The target is a DsrE family protein from Pseudomonadota.

Target sequence: MGTAKTLVVLGRHDHTEAMRVAAGLTIFGHAVRLILMGGPVADTPENAVQAESLELADVEPETTVPDQGLPYLDTAALAAALATAEAVISL

Starting nanobody binder, numbered sequentially along the chain: QVQLQESGGGLVQPGGSLRLSCSASGSSSTPDAMGWYRQALGKQRELVANINIDGRTRYIDSVKGRFTISRDNAKNMVYLQMNSLKPEDTAVYFCNAFNFKIDGDFEYTEYWGQGTQVTVSS

Modelled complex:
Amino acid sequence: MGTAKTLVVLGRHDHTEAMRVAAGLTIFGHAVRLILMGGPVADTPENAVQAESLELADVEPETTVPDQGLPYLDTAALAAALATAEAVISL
Amino acid sequence: QVQLQESGGGLVQPGGSLRLSCSASGSSSTPDAMGWYRQALGKQRELVANINIDGRTRYIDSVKGRFTISRDNAKNMVYLQMNSLKPEDTAVYFCNAFNFKIDGDFEYTEYWGQGTQVTVSS
């Protein structure tokens, strides 16, 4: 295995795709953080399937939206997360 | 562009076996990951299994021990051996390929096949 990378996936515009991509990236052995932004995750069948994929991949999503029952990142915590990433994708 | 073509689907009785194959054409490079998703009537498409270029695999719990994913990187093929089939495995099975690049810009590209029907019925 080559050097594992620390990756951050930002879910800004498409939460469903962000969740799916984040779960998928773990097959490569990378440490993956998924940070959901812009609003609460919609309660849809599509998102329920992607939440199951995240559980399988051991990715606990984080959020910049308060009171969602997920680990919350304020602005300073978000900046710190981005500073430690070897790569970031915004979706 | 990469095109994916599935084969090997069909009608089989409970307890039976099928082997799905998927070929990737139109690219000189080996996909970083390949996999299988399935969609049963009235349900959302879900992951079944995937495999990366180094042979690392992941399976959903409902198929562990029954299904085996494998790939032939030289031929750009991925296979799904499905044993001990159950009626709940009935679905259209889609091949998927995924390329990922983080050297410089972070990019990914994903490809899907048209699907092959698997029906498990008495």

All structures here are computed, and the effect of each replacement is inferred from predictions rather than measured.

## Mutant 1

Are N52->D and R58->M, both in the binder's CDR2, likely to strengthen binding? No, they probably weaken it greatly. In the parent, N52 hydrogen-bonds to the backbone of target I27. R58 hydrogen-bonds to target T26 and the A23 backbone while lying against I27 and L56. The mutant cannot be placed reliably on the target. Neither new side chain is a good hydrogen-bond donor, so either could be responsible.

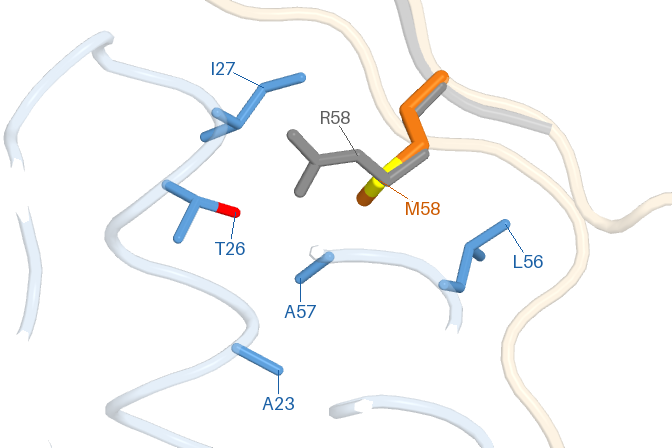
R58->M overlaid on the parent's pose near target A23, T26, I27 and L56, with the old side chain gray, the new one orange and target residues blue. Only one of the repeated predictions is pictured each time, with dashes for its possible hydrogen bonds; some don't hold up in repeat predictions, and the text doesn't count them.

## Mutant 2

If R58->L and the CDR3 replacement F98->V were made, would binding suffer? Yes, it is predicted to suffer badly. Leucine cannot make arginine's hydrogen bonds, and valine probably falls short of target L25 and F28, which the F98 ring covers. No dependable complex emerges, and the two effects cannot be separated.

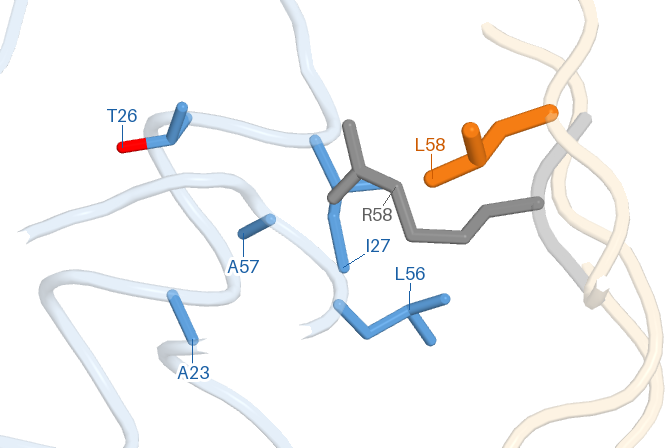
R58->L beside target A23, T26, I27 and L56.

## Mutant 3

Do R58->V and, in CDR3, Y108->F impair binding? Yes, the predicted loss is large. Valine lacks the reach and polar tip of R58. Phenylalanine keeps the ring that meets target V21 and I89 but drops the hydroxyl that bonds to target E17. Either could explain why the docking becomes uncertain.

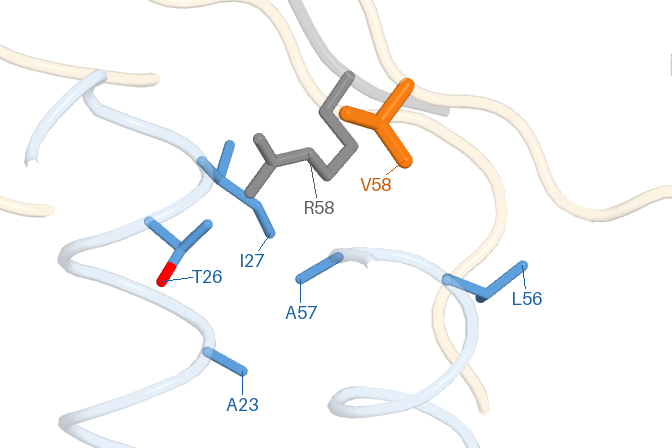
R58->V beside target A23, T26, I27 and L56.

## Mutant 4

Is F100->N in CDR3 likely to strengthen binding? No, it is probably neutral, and the parent stays. F100 touches target L7, L25 and F28. Asparagine keeps only F28 of these, and binder I102 also loses L7, but a hydrogen bond forms to target H30. That bond may offset the lost nonpolar contact.

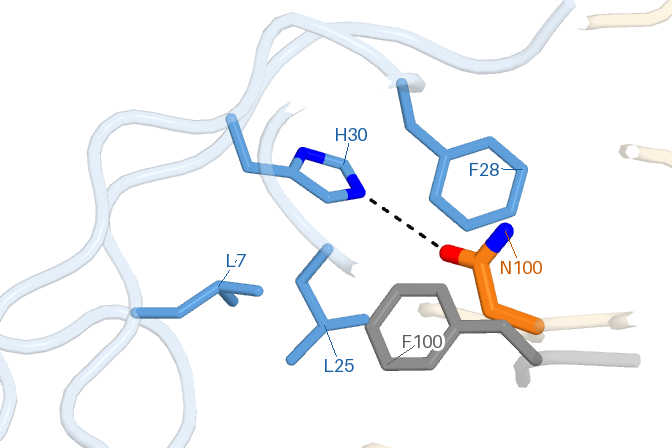
F100->N among target L7, L25, F28 and H30.

## Mutant 5

If N52->S and Y108->W were made, would binding suffer? No, it is expected to hold steady, so the parent is retained. Serine still touches target F28 but loses the bond to the I27 backbone. Tryptophan keeps target V21, trades I89 for L25 and gives up the E17 bond. The binder shifts, and its F98 leaves L25. The larger ring may compensate in this altered arrangement.

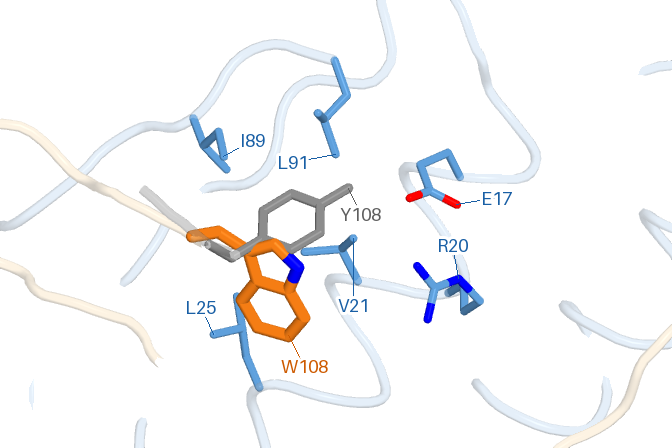
Y108->W with target E17, V21, L25 and I89.

## Mutant 6

Does D32->F in CDR1 impair binding? Yes, predicted binding is weaker. D32 rests against target F28, and although a second ring might seem a natural partner, the mutant finds no reliable position. The added bulk may not fit there.

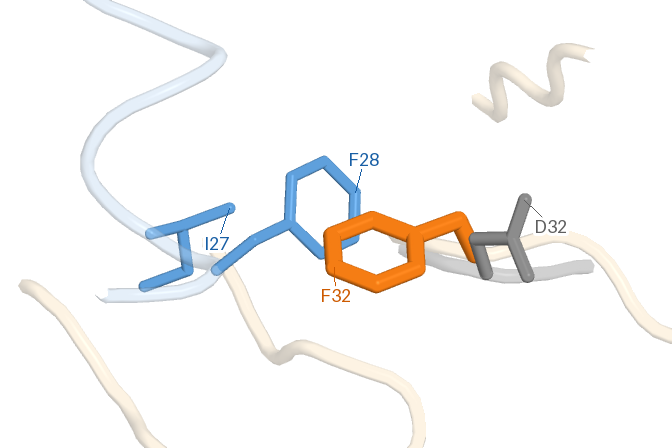
D32->F overlaid on the parent's pose near target I27 and F28.

## Mutant 7

Is Y108->K likely to strengthen binding? No, it probably weakens it sharply. Lysine could in principle pair with target E17, but no convincing complex is obtained. A flexible, charged chain is presumably a poor substitute for a ring against target V21 and I89.

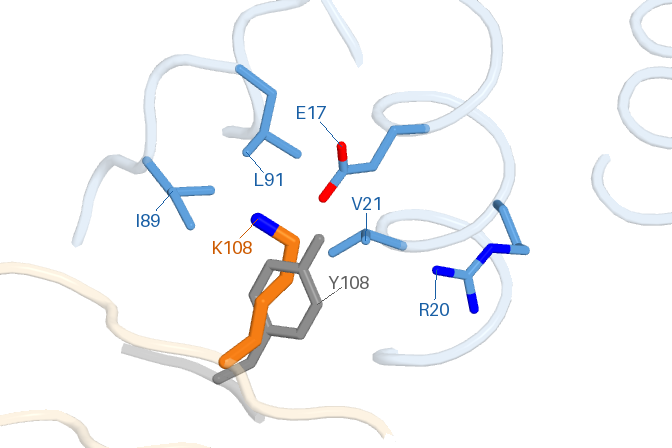
Y108->K overlaid on the parent's pose near target E17, V21 and I89.

## Mutant 8

If E110->D were made in CDR3, would binding suffer? No, predicted binding actually improves, and this mutant becomes the parent. Both acids form a salt bridge with target R20. With aspartate, binder R58 also reaches target A57, and Y108 reaches target L91. Keeping the bridge with a shorter side chain may let the binder settle closer.

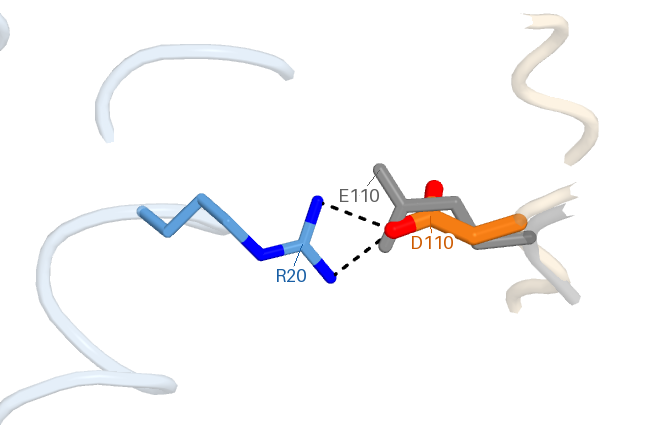
E110->D beside target R20.

## Mutant 9

Does F98->H impair binding? Yes, severely, according to the prediction. Histidine keeps a ring, but a smaller and more polar one, and the binder no longer docks convincingly. Together with mutant 2, this suggests that target L25 and F28 favor a large nonpolar partner.

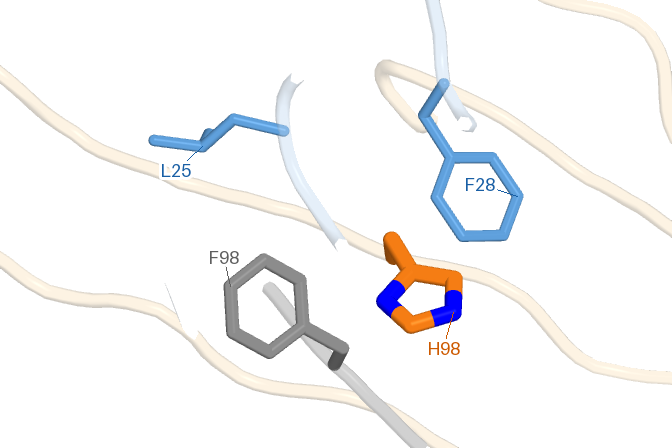
F98->H beside target L25 and F28.

## Mutant 10

Are N52->T and D54->E in CDR2 likely to strengthen binding? Yes, likely, and both are carried forward. Threonine keeps contact with target I27 and F28 but loses the backbone hydrogen bond. D54 only grazes target M1, and E54 has no consistent partner. Binder N50 also loses target I27, and F100 loses target L25 and H30. These contacts do not explain the gain, and neither replacement can be credited alone.

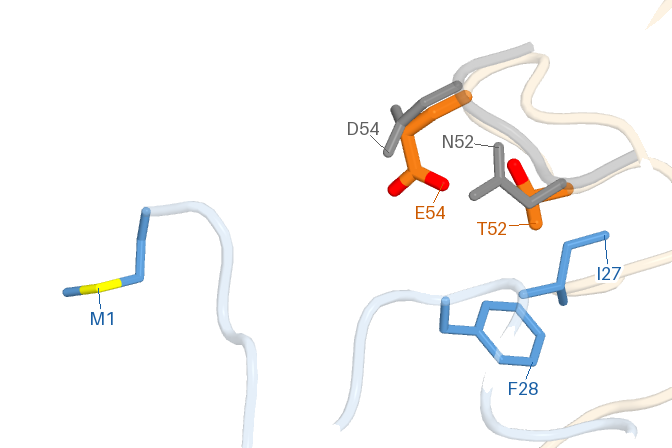
N52->T and D54->E with target M1, I27 and F28.

## Mutant 11

If F100->Y were made, would binding suffer? No, it is predicted to improve, giving a new parent. In the previous parent, F100 touches only target F28. Tyrosine contacts L25, F28 and H30 and hydrogen-bonds to H30. It seems to unite phenylalanine's ring with the polar link seen in mutant 4, even though binder framework residue E46 now approaches the like-charged target E52.

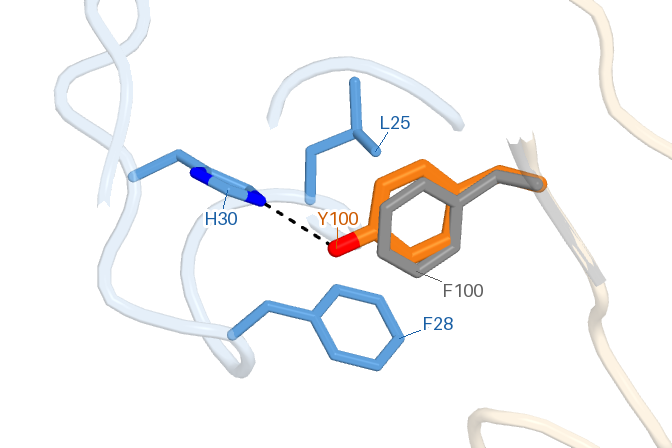
F100->Y with target L25, F28 and H30.

## Mutant 12

Do A33->V in CDR1 and R58->K impair binding? Yes, the computed loss is large, and the binder's placement becomes doubtful. Valine may crowd target F28 where alanine fits. Lysine preserves the charge but lacks arginine's branched tip, which can bond to target A23 and T26 at once. Either change could be the cause.

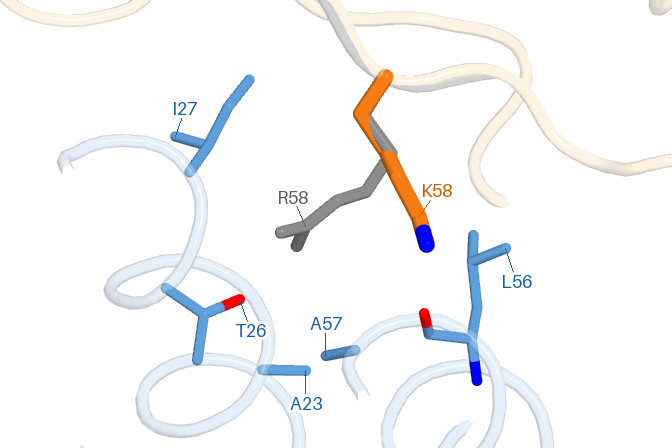
R58->K overlaid on the parent's pose near target A23, T26, I27 and L56.

## Mutant 13

Is Y108->D likely to strengthen binding? No, it probably weakens it drastically, leaving no trustworthy complex. Aspartate removes the ring from target V21, I89 and L91 and brings negative charge near target E17. Since lysine also fares badly, losing the ring is the likelier common cause.

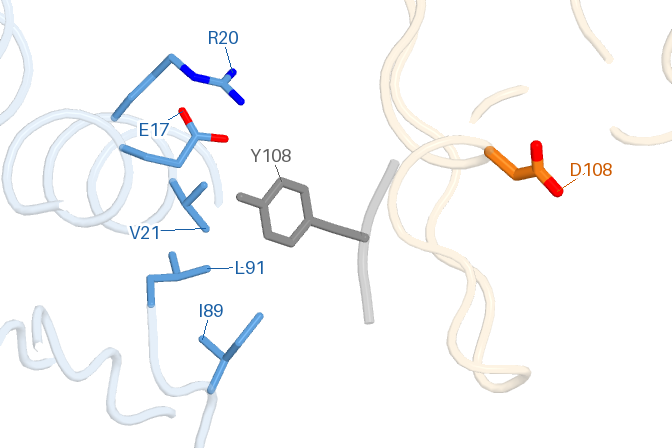
Y108->D overlaid on the parent's pose near target E17, V21, I89 and L91.

## Mutant 14

If Y59->S were made in CDR2, would binding suffer? No, it should hold steady in the model, and the parent stays. Both side chains merely brush target L56, so this ring apparently contributes little.

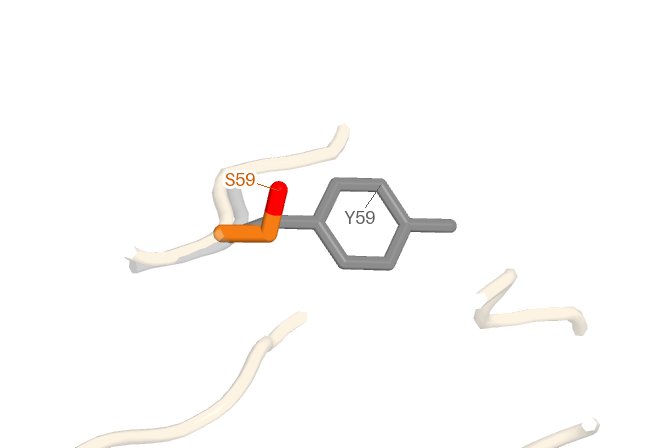
Y59->S, with no target residue close enough to be drawn.

## Mutant 15

Does T57->I in CDR2 impair binding? No, predicted binding is left intact, but the replacement is not kept. Either residue only skims target I27. Binder E54 gains hydrogen bonds to the backbone of target M1 and G2, while R58 loses its close fit against target T26, with no apparent net benefit.

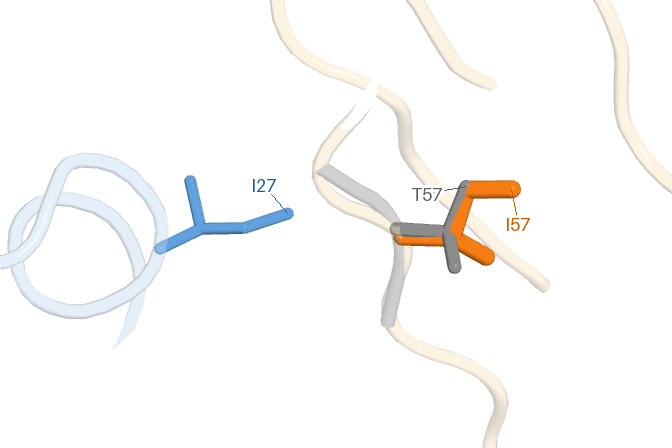
T57->I beside target I27.

## Mutant 16

Is F106->N in CDR3 likely to strengthen binding? No, it probably weakens it greatly. F106 spans target L25, V88 and I89, whereas asparagine touches only A87. Binder Y100 moves toward target L7 and I89, losing F28 and its bond to H30. The F106 ring thus seems both to cover a hydrophobic patch and to keep Y100 in place.

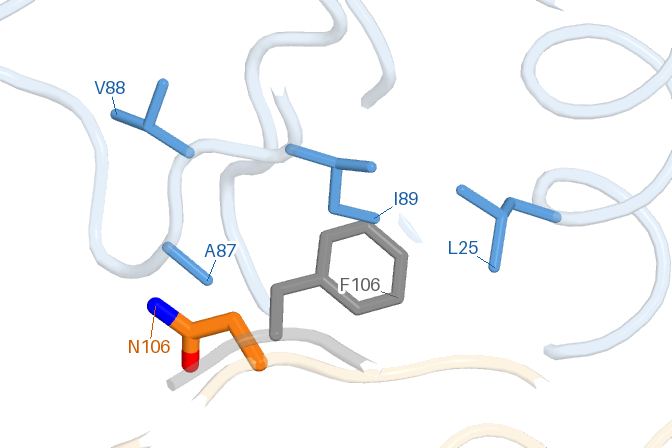
F106->N with target L25, A87, V88 and I89.

## Mutant 17

If Y100->F and Y108->W were made, would binding suffer? Yes, it is expected to fall steeply. F100 touches target M1, L25 and F28 but loses H30. W108 abandons target E17, I89 and L91 and lies against V21, G24 and L25. The binder shifts, loosening R58 from target T26 and F98 from target L25. Tryptophan is tolerated in mutant 5, but with different accompanying residues, so its share of this loss is unclear.

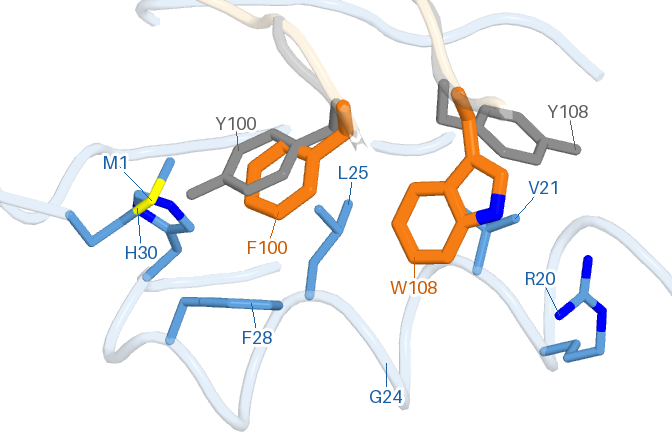
Y100->F and Y108->W with target M1, V21, G24, L25, F28 and H30.

## What the target wants

The best design is mutant 11, which carries N52->T, D54->E, F100->Y and E110->D. Its interface is modelled with confidence, and its predicted binding is far stronger than the starting binder's.

Final sequence: QVQLQESGGGLVQPGGSLRLSCSASGSSSTPDAMGWYRQALGKQRELVANITIEGRTRYIDSVKGRFTISRDNAKNMVYLQMNSLKPEDTAVYFCNAFNYKIDGDFEYTDYWGQGTQVTVSS

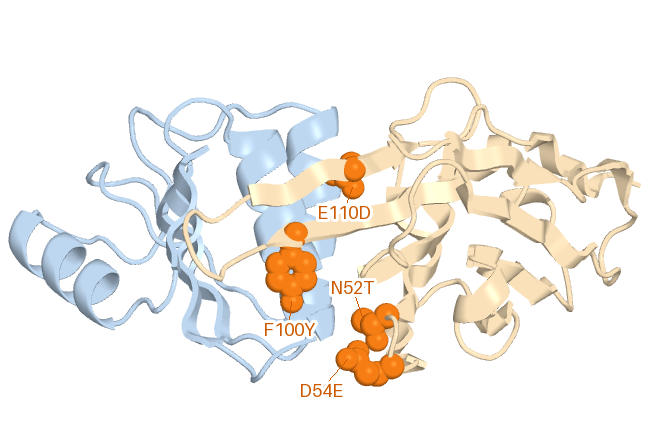
The whole final complex, with the target pale blue, the binder pale orange and the side chains that differ from the start as orange spheres.

The predictions favor aromatic CDR3 side chains over the target's hydrophobic surface: F98 on L25 and F28, F106 on L25, V88 and I89, and Y108 on V21, I89 and L91. Tyrosine also suits binder positions 100 and 108 by offering hydrogen bonds to target H30 and E17. At position 110, aspartate is preferred to glutamate for pairing with target R20.

In CDR2, the predictions favor keeping R58 against target A23 and T26. Every mutant lacking it fares much worse, although each also carries a second replacement. T52 and E54 are favored as a pair, while positions 57 and 59 appear tolerant. The changes to avoid are added bulk at position 32, smaller polar residues at 98 or 106, and either charge at 108.